User: The target is the addiction module toxin RelE from unclassified Candidatus Peregrinibacteria.

Target sequence: MYKIVITEHFKKQLKKLVKKDRFLKERVINTLNCFDKNQSIAIGRAIFKIRIQGLGKGKSGGYRLYIFLLEAEGILAPICIYSKNDIESISFDELADHFRLIKAELASLL

Starting minibinder: SEEERRRRIGEDIAYYLLKFMADDPEAKAELVRFLRKHGYDVTEEMSNLELLEIGLEFLQKNGYNKYIPYVERLIEKAKAQ

This is the structural model for those sequences.
Amino acid sequence: MYKIVITEHFKKQLKKLVKKDRFLKERVINTLNCFDKNQSIAIGRAIFKIRIQGLGKGKSGGYRLYIFLLEAEGILAPICIYSKNDIESISFDELADHFRLIKAELASLL
Amino acid sequence: SEEERRRRIGEDIAYYLLKFMADDPEAKAELVRFLRKHGYDVTEEMSNLELLEIGLEFLQKNGYNKYIPYVERLIEKAKAQ
């Protein structure tokens, strides 16, 4: 079981989406608690992409959650989240910017 | 399969690029590790510029065109220093 560390950068992203889906935070936390790296889509050795169920009734494309696994520390830290209703995907540049920001915050937390 | 192997290599490339773009202090070490895995005689004593240029050669030779613009951007950044 990994220790989940939530950065302020990620909290801001989640807060915007929770306004439209008030139970999303619960689904995100449950997803992180149930994380299994062997059943997740990897980007390199330490970044994973996870699908999160959206609102029902078939009109929601759900969400994509990128996470950073610090395996040696036993830490799991979400990088970013977006709604597929808003965009199909984020660019590699956008992912890199999110990663840079959460890495900086994680380094200050030790 | 060859498709799975290429996917895994692409993931490794994406990872060291993300570290460089994030200014991660381990970025050079990750690139050296990648290049040594693929047969290049490189060390962390080499400059970022020299290592990134070797990385670019690997991408061009092996057809990882998706990542070439990102490596080129990092090379230009390194030259400006």

All structures and binding outcomes here are computed predictions, not measurements.

The first step makes Glu11Gly, Ala14Ile and Tyr70Phe in the binder. Glu11 touches target Ile43 and forms a backbone hydrogen bond with target Gly44, while Ala14 and Tyr70 meet target Phe92. Is the variant predicted to bind more strongly or more weakly than the reference, our best design so far?

Reply: Much more weakly, with no reliable bound arrangement, so the starting design stays the reference. Glycine may loosen the binder's first helix, but the edits' effects cannot be separated.

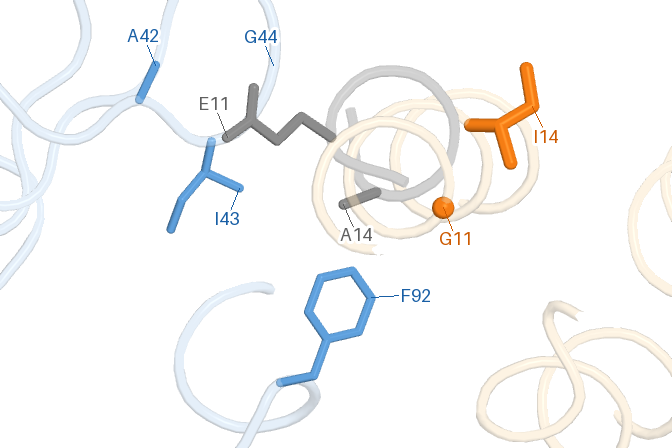
Glu11Gly and Ala14Ile are overlaid on the earlier pose, with old side chains gray, new ones orange, and target residues, including Ile43, Gly44 and Phe92, blue. Throughout, dashed lines are the polar contacts of just the one model drawn; the text counts only contacts that most of the models share.

User: What does Glu11Ala alone, beside target Ile43 and Gly44, do to the complex's predicted strength?

Reply: It weakens it greatly, leaving the binder's placement uncertain. Alanine suits helices and can still form backbone hydrogen bonds, so the glutamate side chain itself probably matters.

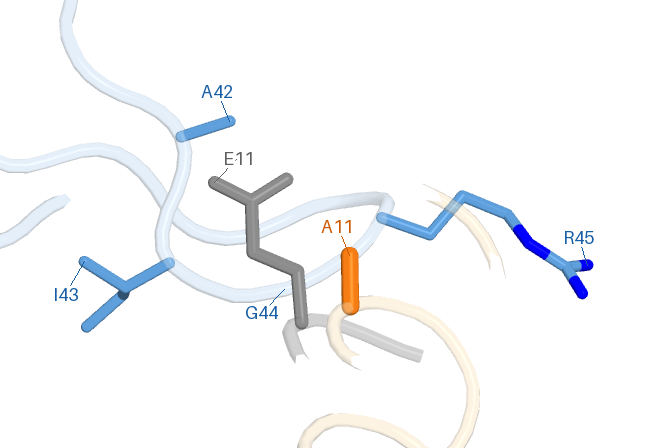
Glu11Ala is shown with target Ala42, Ile43, Gly44 and Arg45.

User: Next come Ala14Lys, Leu18Phe and Arg73Ala. Ala14 touches target Phe92, Leu18 nestles against target Phe92, Leu95, Ala96 and Phe99, and Arg73 forms a salt bridge with target Asp93. Do these edits weaken binding?

Reply: Yes, predicted binding falls sharply, and no convincing complex emerges. A charge beside a nonpolar patch, a crowded ring or the lost salt bridge could each contribute.

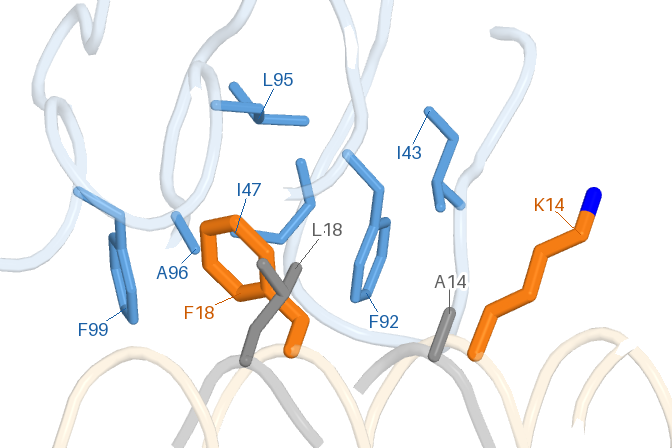
Leu18Phe and Ala14Lys appear with target Ile43, Phe92, Leu95 and Phe99.

User: Binder Tyr15 rests on target Gly44, Ala46 and Ile47, binder Ala22 meets target Phe99 and Arg100, and binder Glu30 has no steady partner. Do Tyr15Phe, Ala22Val and Glu30Tyr give a tighter or looser binder?

Reply: A far looser one in the prediction, with no dependable contacts to explain why. One possibility is that valine, branched close to the backbone, suits the helix less well than alanine.

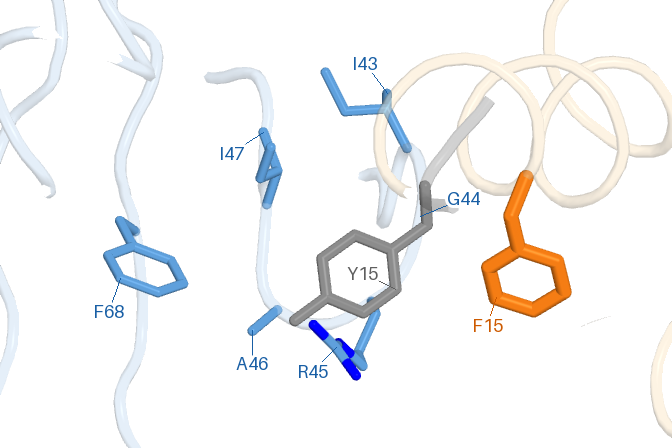
Tyr15Phe is shown with target Gly44, Ala46, Ile47 and Phe68.

User: Met21Ala shortens a first-helix side chain touching target Phe92, Asp93 and Ala96. Is that an upgrade or a downgrade?

Reply: A large predicted downgrade, and the binder finds no clear seat. In this reference, methionine's packing may be needed to hold it in place.

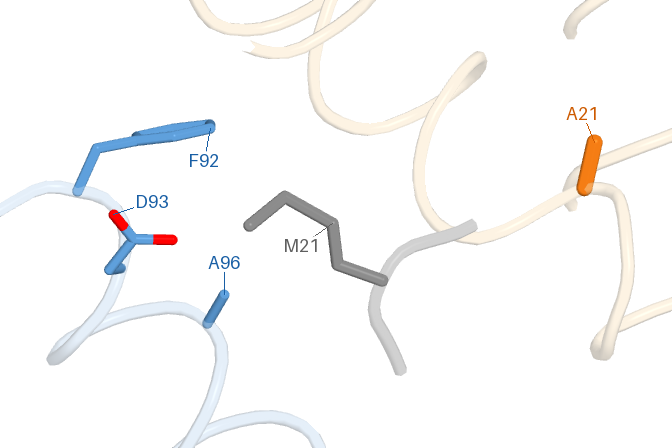
Met21Ala is overlaid on the earlier pose beside target Phe92, Asp93 and Ala96.

User: Glu11Val and Ala14Val alter the contacts with target Ile43, Gly44 and Phe92, while Arg33Glu reverses a positive charge near target Arg45. How does affinity change?

Reply: It is predicted to drop steeply, with the docking unresolved. Any relief of charge repulsion may be outweighed by putting valines into the first helix.

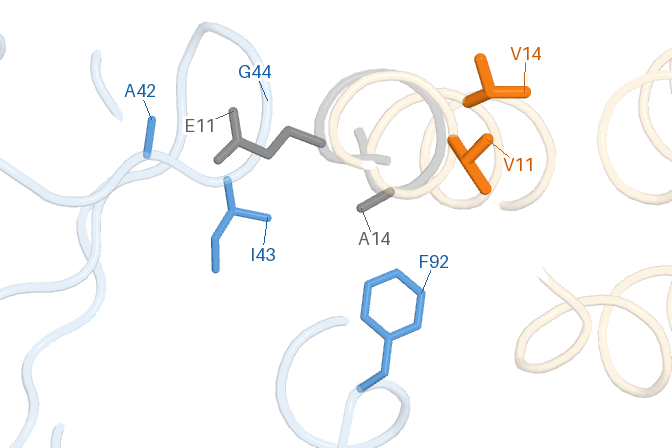
Glu11Val and Ala14Val are laid onto the earlier pose near target Ile43, Gly44 and Phe92.

User: Asp24Val replaces a loop residue that lies against target Lys103 and forms a salt bridge with it. Is this a stronger or weaker binder?

Reply: A much weaker one, as modelled, with no trustworthy placement. Valine cannot pair with lysine's charge, and this reference may depend on that pairing.

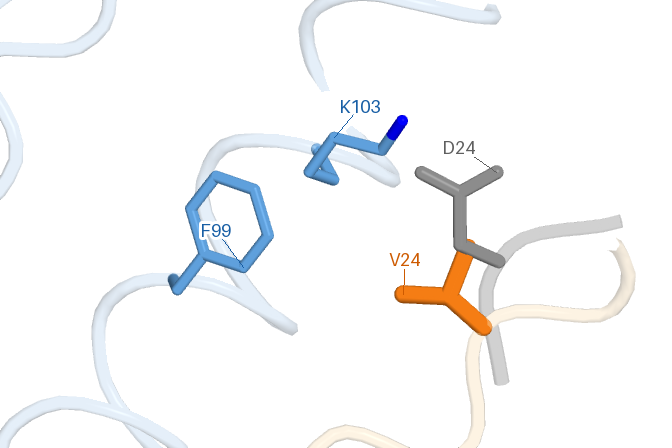
Asp24Val appears with target Phe99 and Lys103.

User: Tyr70Ile changes a fourth-helix residue leaning on target Phe92. What does it do to the strength of the complex?

Reply: It is predicted to weaken it severely, and the new contacts are uncertain. A shorter, branched side chain may not reproduce the packing between aromatic rings.

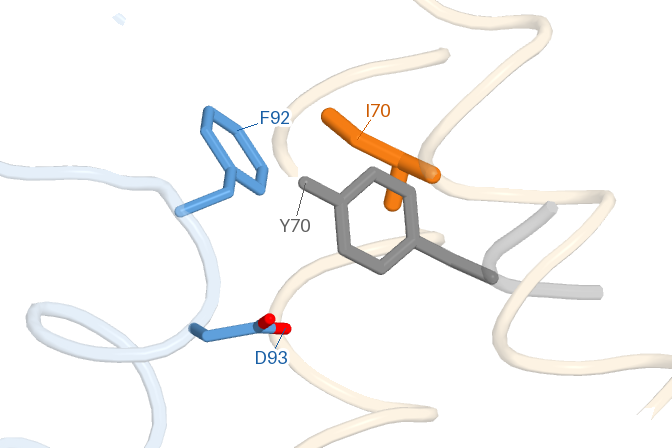
Tyr70Ile is shown with target Phe92 and Asp93.

User: Leu18Trp, Met21His and Tyr70Trp all change residues touching target Phe92, with Leu18 also reaching target Leu95, Ala96 and Phe99. Do they weaken binding?

Reply: Yes, by a wide computed margin, and no settled interface appears. The tryptophans may crowd this patch, or histidine may be too polar for it.

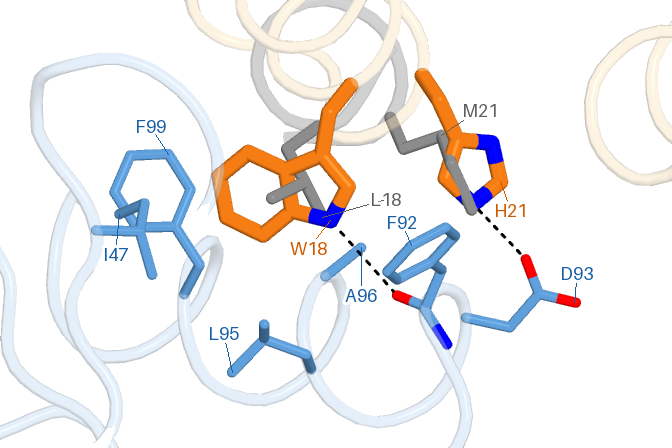
Leu18Trp and Met21His appear with target Phe92, Leu95, Ala96 and Phe99.

User: Now take Met21Leu, Glu30Tyr and Arg33Trp. Met21 touches target Phe92, Asp93 and Ala96, Glu30 makes no lasting contact, and Arg33 sits near target Arg45. Is binding tighter or looser?

Reply: It is predicted to be far looser. Without a credible bound structure the cause is unclear, though added aromatic bulk could disturb the binder's second helix.

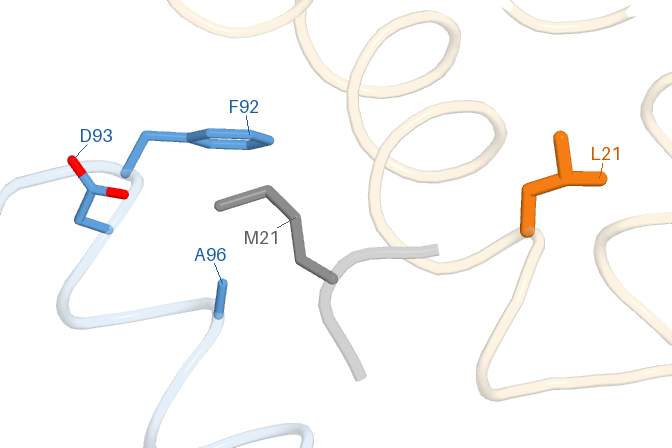
Met21Leu is overlaid on the earlier pose beside target Phe92, Asp93 and Ala96.

User: Gly10Arg adds a long, charged side chain at a first-helix position with no regular target contact. Is it an upgrade or a downgrade?

Reply: A major downgrade in predicted binding, with the binder's position undetermined. The contacts do not explain it.

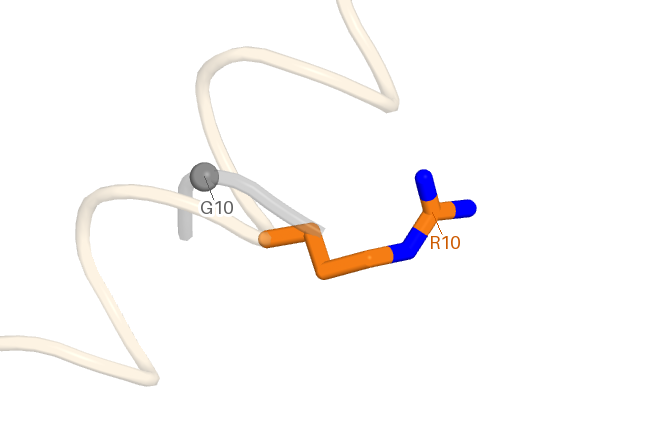
Gly10Arg is laid onto the earlier pose, with no target residue close enough to draw.

User: Binder Gly55, in the third helix, also lacks a steady target partner. How does Gly55Phe change affinity?

Reply: It probably lowers it greatly, according to the prediction, which yields no firm complex. A large ring might disrupt the binder's own helix packing.

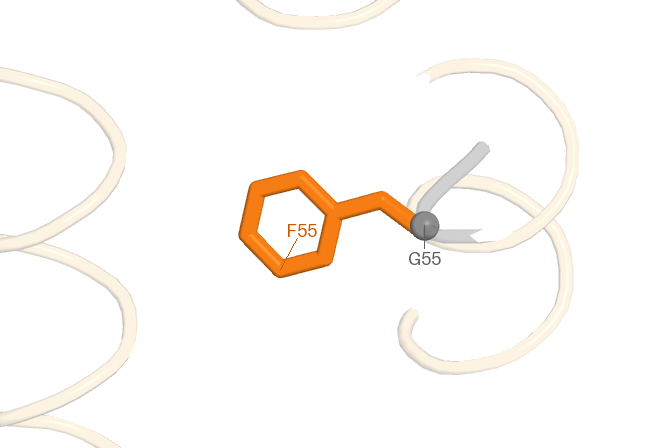
Gly55Phe is shown with no target residue near enough to include.

User: Glu11Leu, Asp24Tyr and Arg33Gln remove charges beside target Ile43, Lys103 and Arg45, respectively. Is the variant a stronger or weaker binder?

Reply: It is expected to be much weaker, and it cannot be placed reliably. Replacing either Glu11 or Asp24 alone already hurts this reference, so either loss could contribute.

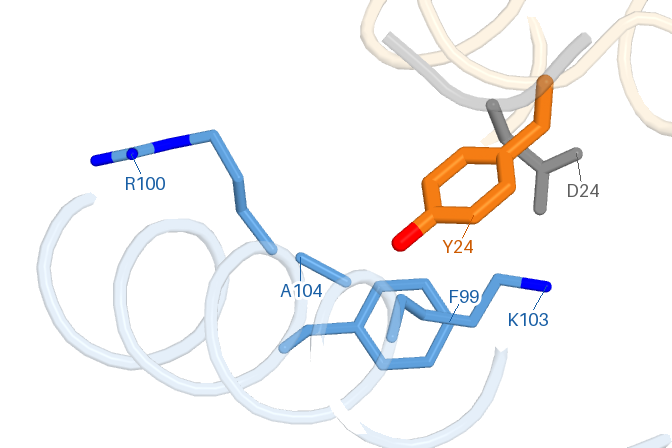
Asp24Tyr is overlaid on the earlier pose near target Phe99, Arg100 and Lys103.

User: Tyr70Leu puts another nonpolar side chain where tyrosine meets target Phe92. What does that do to the complex?

Reply: Its computed strength falls a long way, with no well-defined docking. Since isoleucine fares similarly, greasiness alone seems insufficient here, and tyrosine's shape or hydroxyl may matter.

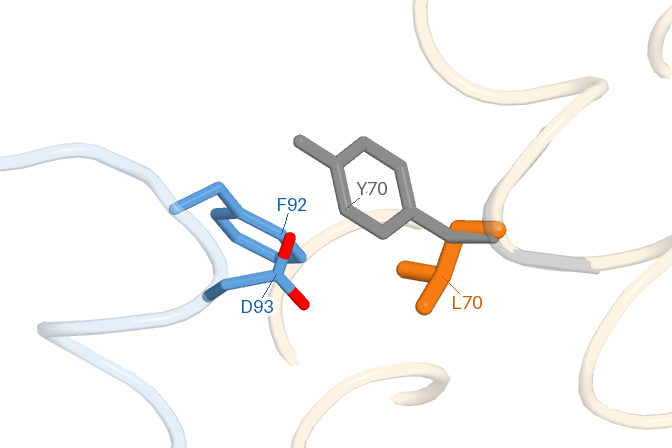
Tyr70Leu is laid onto the earlier pose beside target Phe92 and Asp93.

User: The next step combines Gly10Arg, Ala14Tyr and Asp24Val. Gly10 has no steady partner, Ala14 touches target Phe92, and Asp24 pairs with target Lys103. Does this weaken binding?

Reply: No, predicted binding strengthens, and all three edits enter the reference. Binder Tyr14 spans target Ile43, Gly44 and Phe92. Binder Arg10 makes no lasting contact, and Val24 only grazes target Phe99 and Lys103.

Nearby contacts shift too. Binder Glu11 moves its packing from target Ile43 to Gly44, and its backbone hydrogen bond from target Gly44 to Arg45. Binder Tyr15 trades target Gly44 for Arg45.

The other two edits each hurt alone, so Ala14Tyr is the likeliest source of the gain, perhaps because its ring bridges the target's strand and helix. It is not tested alone, however, and the edits may cooperate.

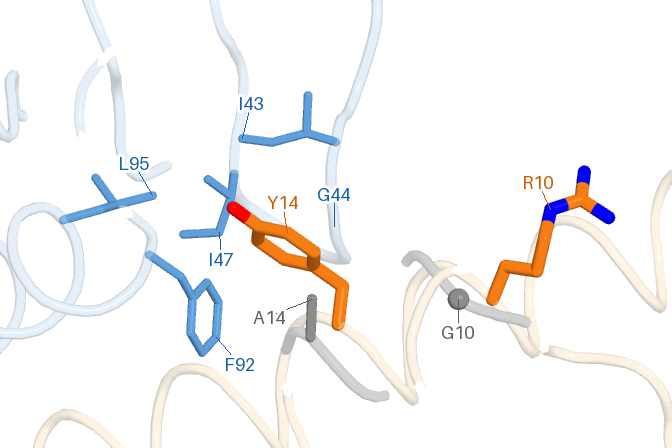
Ala14Tyr and Gly10Arg appear with target Ile43, Gly44 and Phe92.

User: Binder Leu18 now sits among target Ile47, Phe92, Leu95, Ala96 and Phe99. Is the Leu18Gln variant tighter or looser than this reference?

Reply: Far looser by prediction, with no dependable bound position. This hydrophobic patch probably offers a buried amide little to hydrogen-bond with.

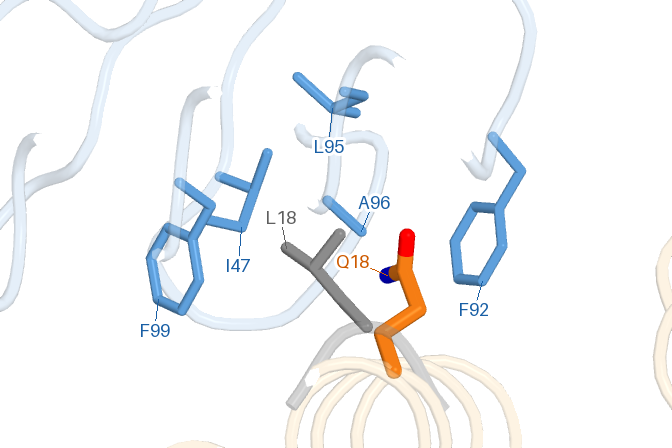
Leu18Gln is overlaid on the earlier pose among target Ile47, Phe92, Leu95 and Phe99.

User: Consider Asp12Asn, Tyr14Ser and Leu17Ala. Asp12 forms a salt bridge with target Arg45, Tyr14 covers target Ile43, Gly44 and Phe92, and Leu17 also meets that phenylalanine. Is this an upgrade or a downgrade?

Reply: A steep predicted downgrade, leaving the interface unresolved. Losing both charge pairing and packing plausibly explains it, though no single edit can be blamed.

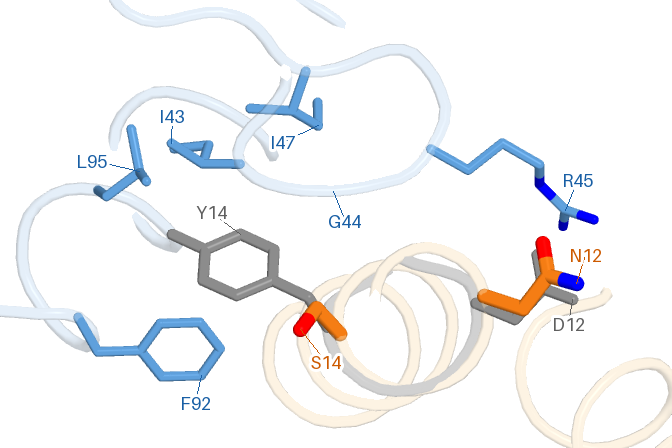
Tyr14Ser and Asp12Asn are laid onto the earlier pose near target Ile43, Gly44, Arg45 and Phe92.

User: How do Leu17Phe, Ala22Leu and Glu30Asp change affinity? Leu17 touches target Phe92, Ala22 lies against target Ala96 and Arg100, and Glu30 just brushes target Arg45.

Reply: They probably lower it greatly, and the prediction offers no convincing fit. The larger side chains at binder positions 17 and 22 may push the facing helices apart.

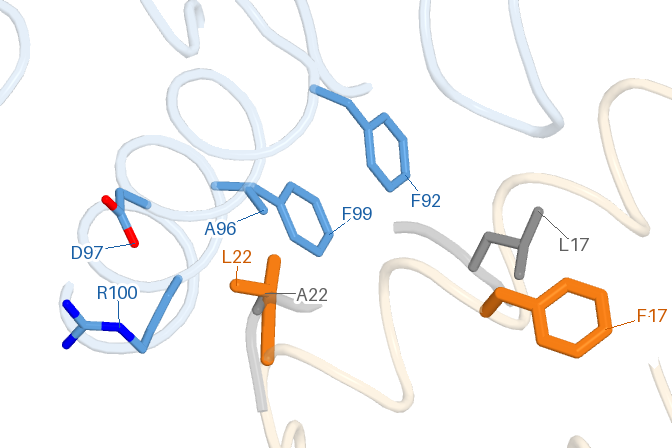
Ala22Leu and Leu17Phe are overlaid on the earlier pose beside target Phe92, Ala96 and Arg100.

User: In the current reference, binder Met21 still touches target Phe92, Asp93 and Ala96. Does Met21Ala make a stronger or weaker binder here?

Reply: A stronger one, as predicted, and it becomes the reference. Binder Ala21 keeps only target Phe92, while binder Tyr15 gains contact with target Ala46 and binder Val24 settles against target Phe99. The same edit badly hurts the starting design, so context matters. With Tyr14 perhaps supplying an anchor, a smaller side chain may let the helix sit closer.

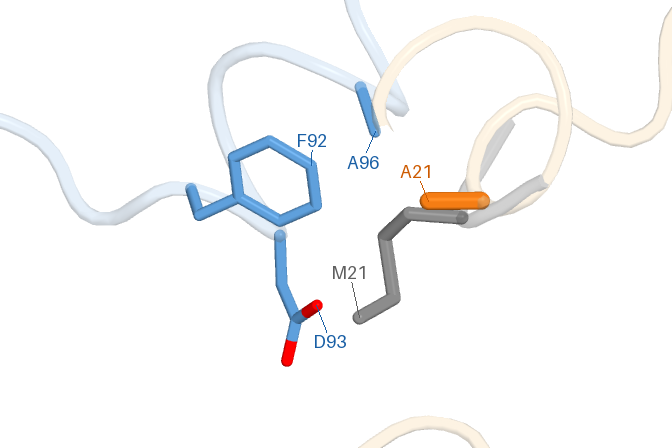
Met21Ala is shown with target Phe92, Asp93 and Ala96.

User: Which design is best overall?

Reply: The one carrying Gly10Arg, Ala14Tyr, Met21Ala and Asp24Val, which is predicted to bind far better than the start.

Final sequence: SEEERRRRIREDIYYYLLKFAADVPEAKAELVRFLRKHGYDVTEEMSNLELLEIGLEFLQKNGYNKYIPYVERLIEKAKAQ

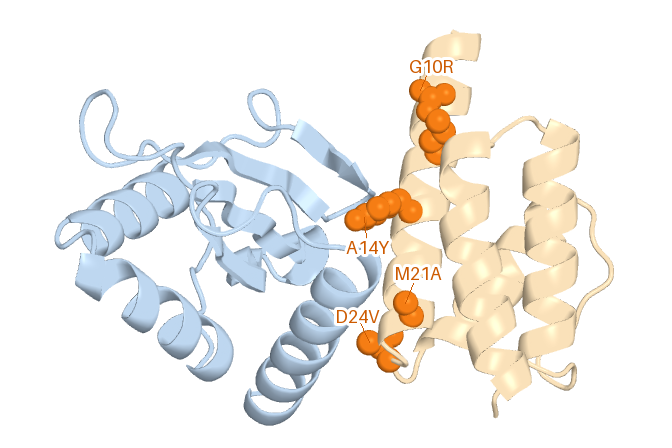
The whole final complex shows the target in pale blue and the binder in pale orange, with side chains that differ from the start as orange spheres.

User: What does this target want from a binder?

Reply: The predictions favor a helix covering the hydrophobic surface around target Phe92. Binder Leu18 sits at its center, Tyr14 bridges to target Ile43 and Gly44, and Tyr15 covers target Arg45, Ala46, Ile47 and Phe68. Binder Tyr70 adds aromatic packing against target Phe92. With Tyr14 present, small alanines suit binder positions 21 and 22, and valine fits at 24.

Polar partners line the modelled rim. Binder Asp12, Tyr16 and the Glu11 backbone engage target Arg45, binder Glu26 pairs with target Lys103, and binder Arg73 and Lys77 pair with target Asp93, though these pairings are not individually tested.

The predictions argue against a polar residue at binder position 18, aliphatic replacements for Tyr70, trimming Glu11 and adding bulk at Gly55. Enlarging Leu18 or Ala22 also looks unfavorable, but only on evidence from combined edits.